# A Nanobody Interface on Enamine Deaminase RidA, Examined One Replacement at a Time

The target is the bacterial enamine deaminase RidA.

Target sequence: MTPGVFSQSVRVGDWLFIAGQDSIGLDQQTIGAGDLVMQTNVSMMHIKDIVEAAGGTLDDVVKTTVYLLEGQDRSLFASTYQRFFKTQKRSQWMPAGLTLGVEDLAPDCLVEIDAVAYLRSRR

Starting binder, a nanobody numbered sequentially along the chain: QVQLQESGGGLVQAGGSLRLSCAVSGSSFSNLVMGWYRQAPGKQREFVASILPNGDTLYRDSVKGRFTISRDNAKNTVYLQMNSLKPEDTAVYYCNALARLPPGAIDIEAYWGQGTQVTVSS

In silico complex, binder last:
């Protein structure tokens, strides 16, 4: 985590805007270098932690944007990612979103994901 | 501190089966993202299977239909059932856990077992 340049999340009323999450762990080191599955799992775990700290769950995520390093396996990303949203409440839908191929991300980073959640009357 | 101990490896004939176990201690098991990786001599460690706290699974294409990952939250154990084993499945198999660090930190760490050898003879 690199403090100072932007917030990890910002809440405006019932809306929660979540900054791009990647596979950063302790001491600002990337977890799972070369491992798209692990990095996707870690990125999603960060989003989950942020939503839960605001009193919600991943079911409250309504939008994501995925930044996938050019050349990475989009299908493997999608299979890994979608598992986080398959709950009984959400059995037939995913958040709105898109996946973009990008030329560059942080060192060793293969994927980054930002999100928007809607937390109406949750506590 | 999360600790992982694999067991169940061994020598088996092609077409045979093995069941790997990974006992987990030092953290709330039910919240962990668990996985199995393998590393053959001279090759990079590769993803084999993953299971989320909610039970959803993911498999490497080459093992799909032959291997099954499962978890038993009551026993703090994750399993890899390996059927129809092939010589190319020969590797050291590693259990992996992704765990959130204790309160006051917003960091996730990867934890690894020491590995268990699986050898598939033709």
């Amino acid at each position: 985590m690199t403090p100072g340049v932007f917030s990890q999340s910002v809440r405006v009323g019932d809306w929660l805007f979540i900054a791009g999450q990647d596979s950063i762990g302790l001491d600002q080191q990337t977890i799972g270098a070369g491992d798209l599955v692990m990095q996707t799992n870690v990125s999603m775990m960060h989003i989950k932690d942020i939503v839960e700290a605001a009193g919600g769950t991943l079911d409250d995520v309504v939008k994501t944007t995925v930044y996938l390093l050019e050349g990475q396996d989009r299908s493997l990303f999608a299979s890994t990612y979608q598992r986080f949203f398959k709950t009984q409440k959400r059995s037939q839908w995913m958040p709105a979103g898109l996946t973009l191929g990008v030329e560059d991300l942080a060192p060793d980073c293969l994927v980054e994901i930002d999100a928007v959640a809607y937390l109406r009357s949750r506590r | 501190q999360v600790q992982l101990q694999e067991s169940g490896g061994g020598l088996v004939q092609a077409g045979g089966s093995l069941r790997l176990s990974c006992a987990v201690s030092g953290s709330s098991f039910s919240n962990l993202v668990m996985g199995w990786y393998r590393q053959a001599p001279g090759k990079q460690r590769e993803f084999v299977a993953s299971i989320l706290p909610n039970g959803d699974t993911l498999y490497r294409d080459s093992v799909k239909g032959r291997f099954t990952i499962s978890r038993d939250n009551a026993k703090n154990t994750v399993y890899l059932q390996m059927n129809s084993l092939k010589p190319e499945d020969t590797a050291v198999y590693y259990c992996n856990a992704l765990a959130r660090l204790p309160p006051g930190a917003i960091d996730i760490e990867a934890y690894w077992g020491q590995g268990t050898q699986v050898t598939v003879s033709s």

Every structure and every effect on binding described here was computed; none was measured.

## 1. L58Y

The first variant replaced L58, in the second complementarity-determining loop (CDR2) of the nanobody, with tyrosine. In the starting design, which served as the first incumbent, the leucine lay against four helical residues of the target: V37, S79, T80 and R83. The replacement exchanged a medium-sized aliphatic side chain for a larger aromatic one carrying a hydroxyl group.

With L58Y, binding to the target was predicted to get much worse, and the starting design remained the incumbent. The model could not place Y58 reliably, so no new contacts can be described. A plausible inference is that the larger ring was too bulky for the space that leucine had occupied.

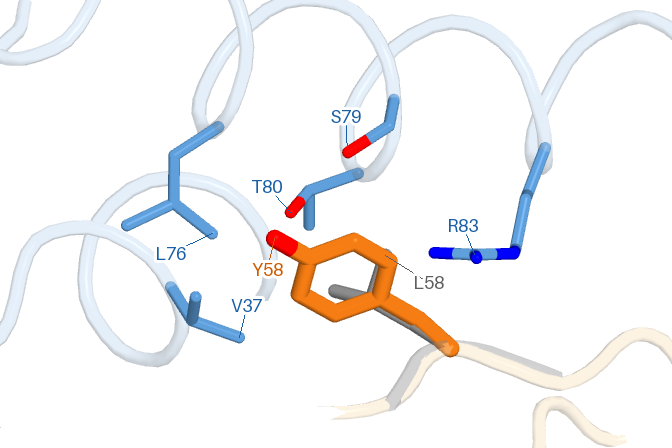
L58Y near target residues V37, L76, S79, T80 and R83, with the old side chain in gray, the new one in orange and the target's residues in blue. Only one of the repeated predictions is pictured each time, with dashes for its possible hydrogen bonds; a bond that most other predictions lack is treated as absent in the text.

## 2. S50A/L52M/L58I

Three CDR2 replacements were made together in the incumbent. S50 had formed a hydrogen bond to the target's R83, L52 had packed against R83 and F84, and L58 had covered V37, S79, T80 and R83. Alanine removed the hydroxyl group at 50, while methionine at 52 and isoleucine at 58 kept those positions hydrophobic.

With S50A/L52M/L58I, the predicted affinity of the binder for the target fell sharply, and the incumbent was kept. None of the three new side chains had a dependable modelled position. The loss of the serine hydroxyl, and with it a polar partner for R83, may have contributed, but the variant cannot separate that effect from those of the other two replacements.

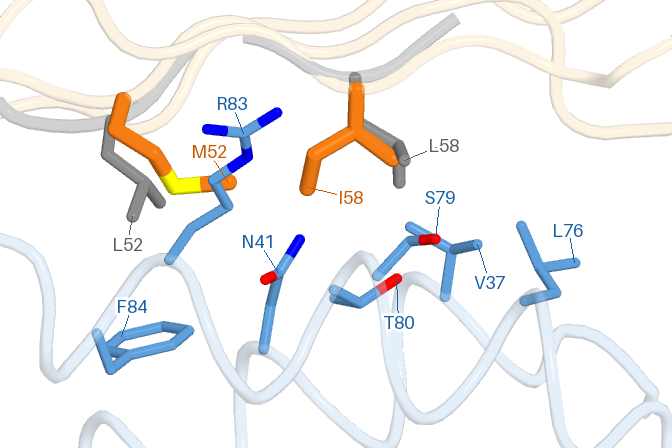
L58I and L52M, with target residues V37, N41, L76, S79, T80, R83 and F84.

## 3. L98K

L98 sits in the third complementarity-determining loop (CDR3). In the incumbent it nestled among M38, N41, V42 and M45, a largely hydrophobic patch of helical residues on the target. The replacement put lysine there, a longer side chain with a positive charge.

With L98K, the overall complex was predicted to be much more loosely bound, and the incumbent stood unchanged. The modelling gave no trustworthy placement for K98. The likely reason is that a charged side chain is poorly suited to surroundings made up mostly of methionine and valine.

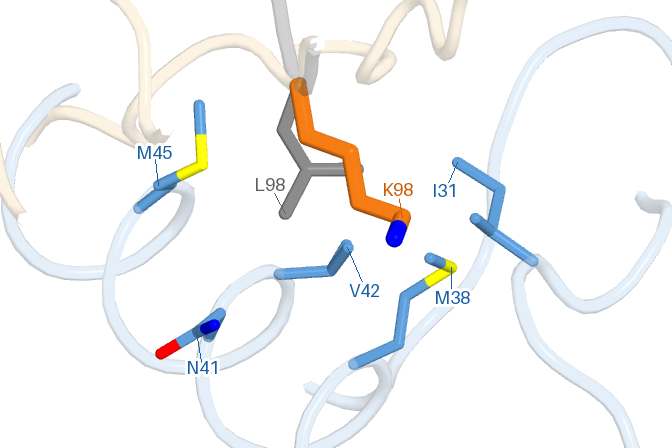
L98K, laid onto the pose of the earlier design, with target residues I31, M38, N41, V42 and M45.

## 4. E109T

E109, also in CDR3, reached a loop of the target. Its side chain formed a hydrogen bond to the backbone of L26 and also packed against that residue. Threonine is shorter and has no charge, though it keeps a hydroxyl group.

Assuming the binder acquired E109T, the complex with the target was predicted to be about as stable as before. The incumbent therefore did not change. T109 made no lasting contact with the target, so both interactions with L26 disappeared from the model without a clear cost. This suggests that the glutamate's contacts with the loop contributed little to the predicted binding.

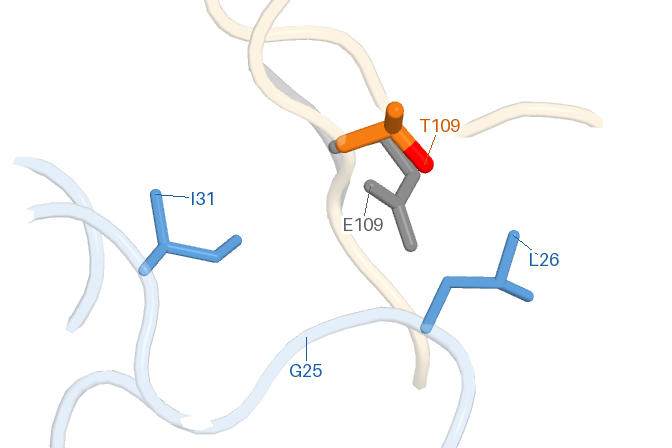
E109T, with target residues G25, L26 and I31.

## 5. V33I/I106P

This variant joined a replacement in the first complementarity-determining loop (CDR1) to one in CDR3. V33 had packed against N41 and M45 of the target. I106 had made only a marginal contact with H46. Isoleucine is slightly larger than valine, while proline is more rigid than isoleucine.

With V33I/I106P, binding to the target was predicted to get better, and this variant became the new incumbent. I33 kept the contacts with N41 and M45 and added one with F84. P106 had no steady partner on the target, and E109 lost its hydrogen bond to the backbone of L26. The extra hydrophobic reach of I33 is a reasonable candidate for the gain, but the two replacements were not tested apart.

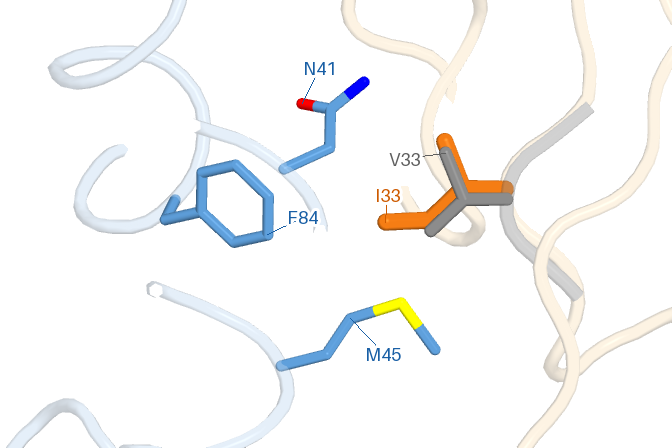
V33I, with target residues N41, M45 and F84.

## 6. L58V

Position 58 was varied again, now in the new incumbent. L58 still packed against V37, S79, T80 and R83. Valine kept the position aliphatic but made the side chain smaller.

With L58V, the predicted affinity of the binder for the target rose, and the variant became the incumbent. V58 retained S79, T80 and R83 but gave up V37. Elsewhere, S50 gained a hydrogen bond to N41, while D61 of the binder came close to D73 of the target, a pairing of like charges that would not be expected to help. The smaller side chain may have allowed a better fit around S50, which would also agree with the poor prediction for the much larger tyrosine at this position.

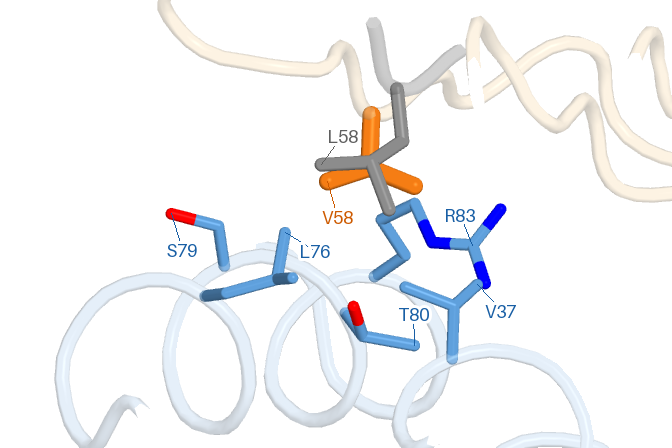
L58V, with target residues V37, L76, S79, T80 and R83.

## 7. N54D/G104Y

N54, in CDR2, grazed the target's R83 and K86. G104, in CDR3, had no steady contact with the target at all. The variant introduced a negative charge at 54 and a large aromatic side chain at 104.

With N54D/G104Y, the overall complex was predicted to be about as tightly bound as before, and the incumbent was retained. Neither D54 nor Y104 settled against a target residue. The result is consistent with two positions at the margin of the interface, although opposing small effects from the pair cannot be excluded.

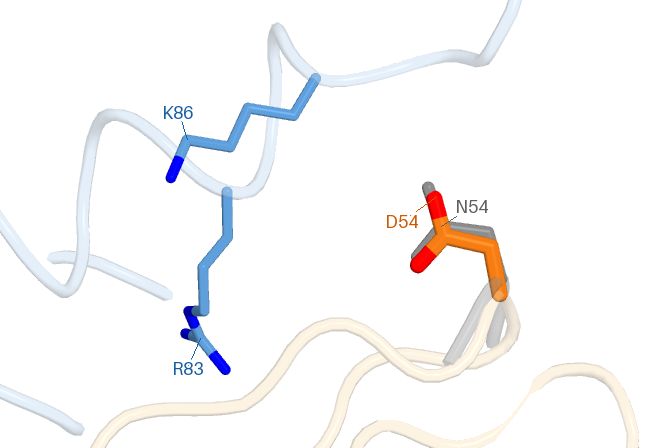
N54D, with target residues R83 and K86.

## 8. S50I/I51Q

Two neighboring CDR2 residues were replaced. In the incumbent, the side chain of S50 formed hydrogen bonds to N41 and R83 of the target, and its backbone formed another to R83. I51 only brushed R83. The variant placed a hydrophobic side chain at 50 and a polar one at 51.

Assuming the binder acquired S50I/I51Q, the complex with the target was predicted to be far less stable, so the incumbent carried on. I50 packed against V37, but the hydrogen bonds made by S50 were gone. Q51 found no steady contact, and V58 lost its packing on T80. The most likely reason is that one hydrophobic contact did not make up for the lost polar ones, though the share due to I51Q is unknown.

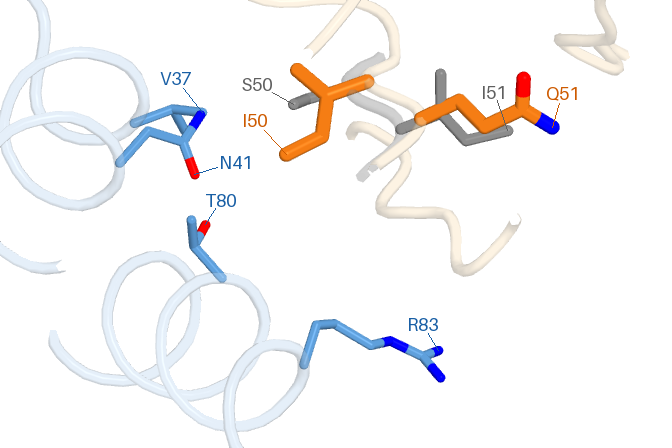
S50I and I51Q, with target residues V37, N41, T80 and R83.

## 9. L32N/N54D/D56G

This variant combined one CDR1 replacement with two in CDR2. L32 had no steady contact with the target. N54 lightly touched R83 and K86, and D56 packed against R83. Glycine at 56 removed the side chain entirely.

With L32N/N54D/D56G, binding to the target was predicted to get better, and the variant became the incumbent. N32 remained without a target contact, and D54 made only a slight contact with T87. At position 56, packing by the aspartate side chain gave way to a hydrogen bond from the glycine backbone to R83. These modest changes do not fully explain the gain, and it cannot be assigned to any one of the three replacements.

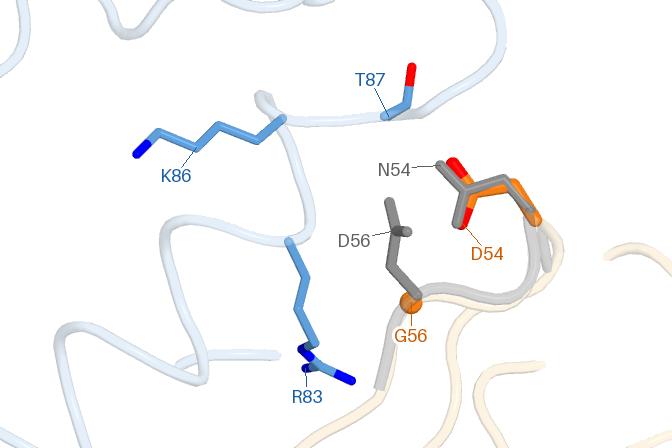
D56G and N54D, with target residues R83, K86 and T87.

## 10. R100P/D107G

Both replacements fell in CDR3. R100 had formed a salt bridge with the target's D49, joining opposite charges, and D107 had packed against L26. Proline and glycine removed both charged side chains.

With R100P/D107G, the predicted affinity of the binder for the target stayed about where it was, and the incumbent did not change. P100 packed against M45, while G107 had only faint contact with L26 and D49. In addition, L101 and E109 of the binder now packed against L26. These new contacts may have offset the lost salt bridge.

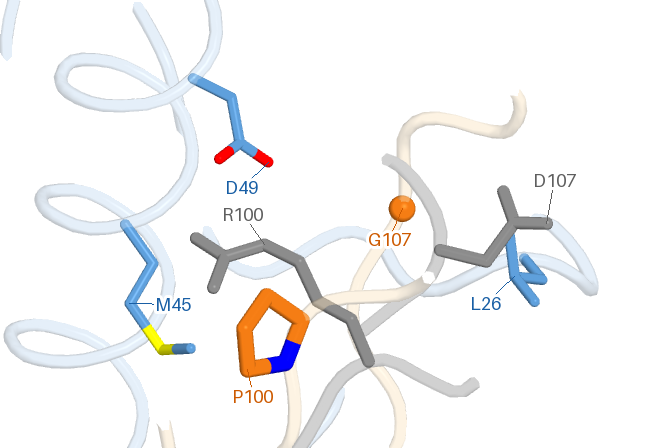
R100P and D107G, with target residues L26, M45 and D49.

## 11. I33H

The incumbent's I33 packed against N41, M45 and F84. Histidine replaced this aliphatic side chain with a polar, aromatic ring.

With I33H, the overall complex was predicted to be much more loosely bound, and the incumbent remained in place. H33 still touched M45 and F84 but no longer N41. The disturbance spread further: S50 lost its hydrogen bonds to N41 and R83, and the backbone of G56 lost its own to R83. P106 and A110 gained packing on L26 and M38 respectively, while E109 came near D27, which carries the same charge. The likely reason is that the polar ring was a poor substitute for a hydrophobic side chain here.

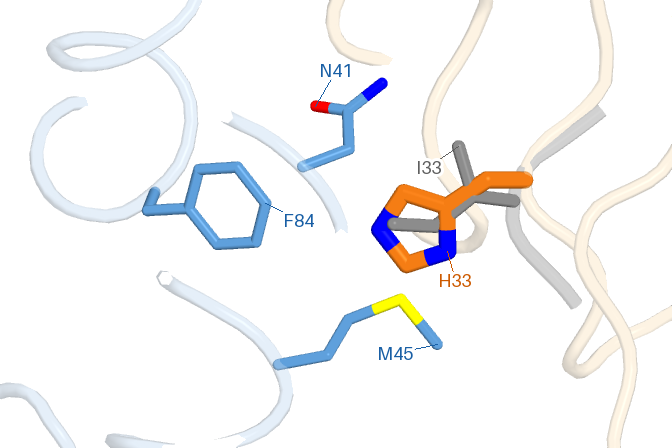
I33H, with target residues N41, M45 and F84.

## 12. Y59F/R100Y/D107T

Y59, in CDR2, barely reached the target's L76. In CDR3, R100 held its salt bridge with D49, and D107 packed against L26. The variant removed a hydroxyl group at 59, exchanged a positive charge for an aromatic ring at 100, and exchanged a negative charge for a small polar side chain at 107.

Assuming the binder acquired Y59F/R100Y/D107T, the complex with the target was predicted to be about as stable as before, and the incumbent was kept. F59 still only grazed L76, and T107 still packed on L26. Y100 packed against M45 and D49 and formed a hydrogen bond to the backbone of M45. Those interactions may have compensated for the missing salt bridge.

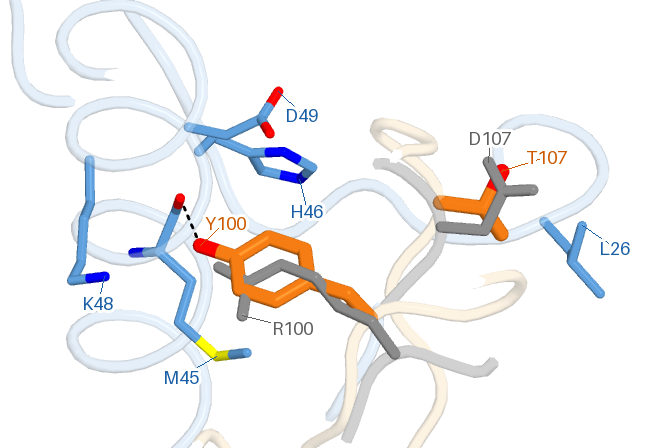
R100Y and D107T, with target residues L26, M45, H46, K48 and D49.

## 13. L52F

L52, in CDR2, packed against R83 and F84 in the incumbent. Phenylalanine kept the position hydrophobic but made it larger and aromatic.

With L52F, binding to the target was predicted to get worse, and the incumbent held its place. F52 touched the same two residues as the leucine, so the direct contacts do not account for the loss. The differences lay nearby: I33 no longer packed on M45, and S50 lost its hydrogen bonds to N41 and R83, while A110 gained packing on M38. The extra bulk of the ring probably disturbed these neighbors.

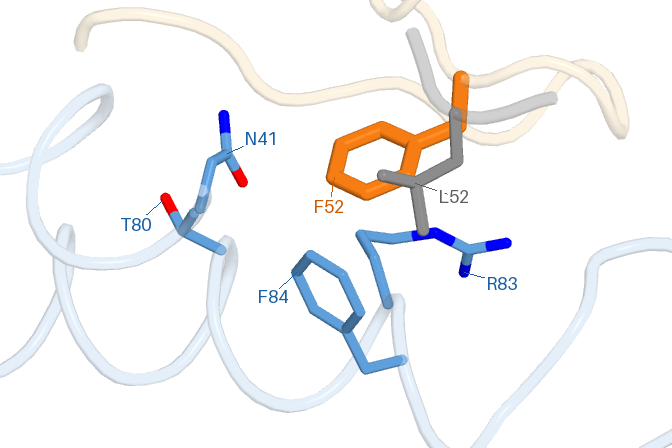
L52F, with target residues N41, T80, R83 and F84.

## 14. L52Y/D54N/L98D

L52 packed against R83 and F84, D54 lightly touched T87, and L98 packed among M38, N41, V42 and M45. The variant put a tyrosine at 52, returned 54 to asparagine, and placed a negatively charged aspartate at 98.

With L52Y/D54N/L98D, the predicted affinity of the binder for the target fell sharply, and the incumbent was unchanged. No reliable modelled placement emerged for any of the three new side chains. A charge in the mostly hydrophobic surroundings of L98 is a likely contributor, but the replacements were not separated.

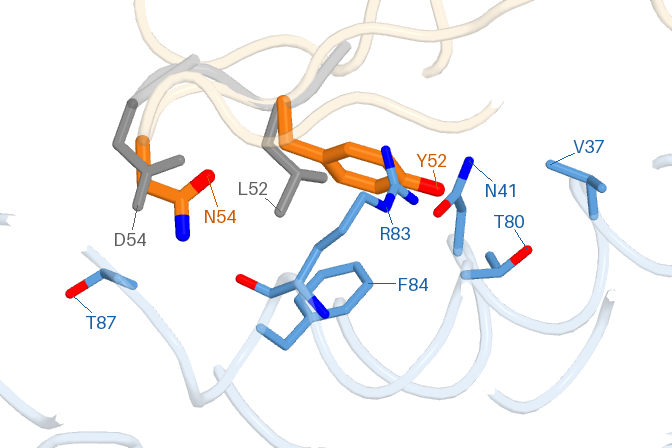
L52Y and D54N, laid onto the pose of the earlier design, with target residues V37, N41, T80, R83, F84 and T87.

## 15. G56A

G56 met the target through its backbone, which formed a hydrogen bond to R83. Alanine added a single methyl group.

With G56A, the overall complex was predicted to be about as tightly bound as before, so the incumbent stayed. A56 packed against R83, and the backbone hydrogen bond was no longer present. The small hydrophobic contact may have balanced that loss.

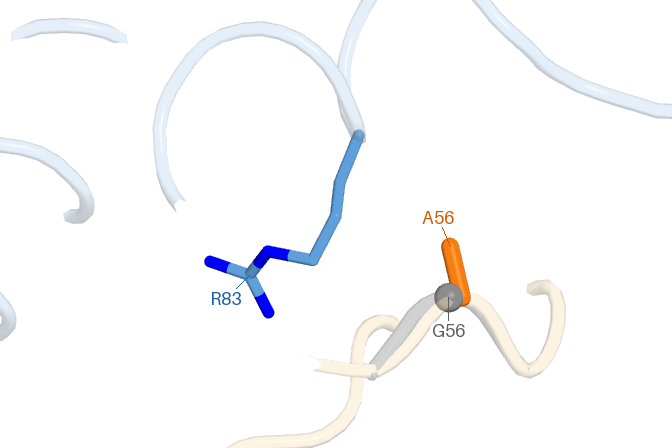
G56A, with target residue R83.

## 16. I33G/L98R/A110Q

I33 packed against N41, M45 and F84, and L98 against M38, N41, V42 and M45. A110, in CDR3, made slight contact with I31 and M38. The variant removed the side chain at 33, introduced a long, positively charged one at 98, and placed a larger polar one at 110.

Assuming the binder acquired I33G/L98R/A110Q, the complex with the target was predicted to be far less stable, and the incumbent was retained. The model left all three positions without a dependable placement. Losing two hydrophobic side chains from neighboring contacts probably mattered, but the effect of each replacement is unknown.

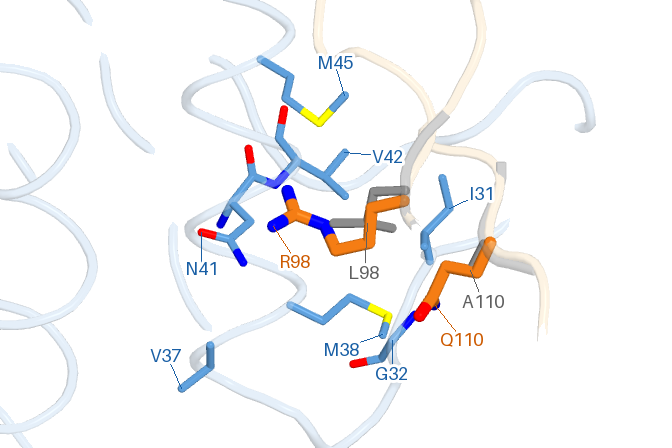
L98R and A110Q, laid onto the pose of the earlier design, with target residues I31, G32, V37, M38, N41, V42 and M45.

## 17. R100V

This variant replaced R100 alone. Valine removed the positive charge that had paired with D49 of the target, leaving a shorter, hydrophobic side chain.

With R100V, binding to the target was predicted to stay about where it was, and the incumbent did not change. V100 made only slight contact with M45 and D49. The salt bridge therefore appears to have added little to the predicted binding, perhaps because it lay near the edge of the interface.

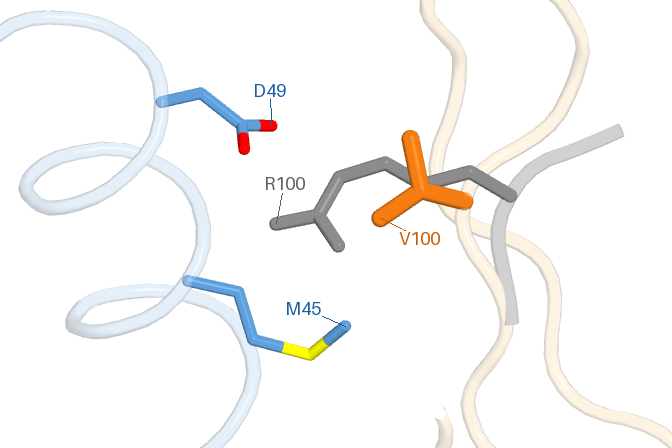
R100V, with target residues M45 and D49.

## 18. S28N/A105I/I108V

S28, in CDR1, and A105, in CDR3, had no steady contact with the target. I108, in CDR3, packed against I31, V42, M45 and H46. Valine at 108 was a modest reduction in size.

With S28N/A105I/I108V, the predicted affinity of the binder for the target stayed about the same, and the incumbent remained. N28 still had no steady contact, while I105 packed on L26. V108 kept V42 and M45 but lost I31 and H46. R100 gained packing on M45, and D107 gained a hydrogen bond to H46. These additions may have offset the smaller contact area of valine.

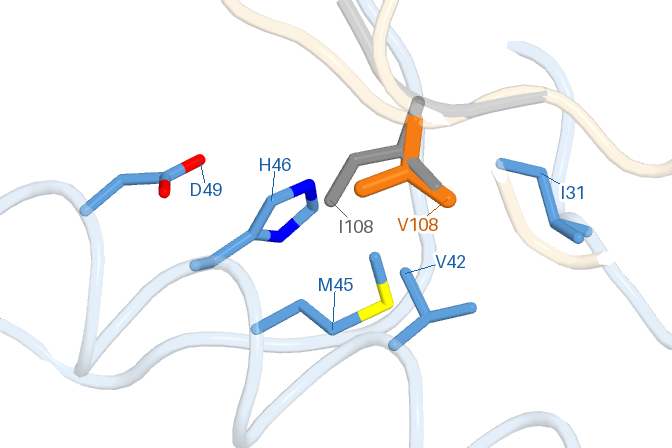
I108V, with target residues I31, V42, M45, H46 and D49.

The incumbent after the last variant was the one established by L32N/N54D/D56G, which also carried V33I/I106P and L58V. It was the best design overall, and it was predicted to bind far better than the starting design.

Final design: QVQLQESGGGLVQAGGSLRLSCAVSGSSFSNNIMGWYRQAPGKQREFVASILPDGGTVYRDSVKGRFTISRDNAKNTVYLQMNSLKPEDTAVYYCNALARLPPGAPDIEAYWGQGTQVTVSS

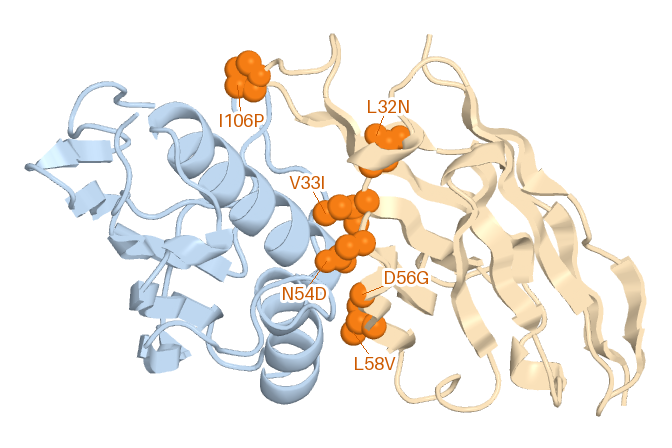
The whole final complex, with the target in pale blue, the binder in pale orange, and the side chains that differ from the start shown as orange spheres.

## What this target wants from a binder

The predictions favor a hydrophobic center with precise polar contacts beside it. Position 98 calls for leucine, set among the target's M38, N41, V42 and M45. Lysine alone was predicted to be very damaging there, and variants containing aspartate or arginine fared just as poorly. Position 33 favors an aliphatic side chain that can reach N41, M45 and F84. Isoleucine appeared in an improved pair, whereas histidine alone was strongly disfavored. At 108, isoleucine served well, and valine was tolerated within a combined variant.

Around R83, size matters. Position 58 favored valine over leucine, and tyrosine was much worse. Position 52 favored leucine over phenylalanine. Serine at 50 is best kept for its hydrogen bonds to N41 and R83, since both variants that removed it were predicted to be far weaker, though each also carried other replacements. Position 56 accepted either glycine or alanine.

The rim is more forgiving. R100 could lose its salt bridge with D49, and E109 its contacts with L26, at no clear predicted cost. Position 107 also tolerated change, although only in combinations. Y37, F47 and W112 touched the target in the final model but were never varied, so their importance remains untested.

The predictions thus advise against placing charge at 98, a polar ring at 33, or bulky aromatic side chains at 52 and 58. They also suggest judging a replacement by its neighbors: L52F kept its own contacts, yet the hydrogen bonds of S50 were lost.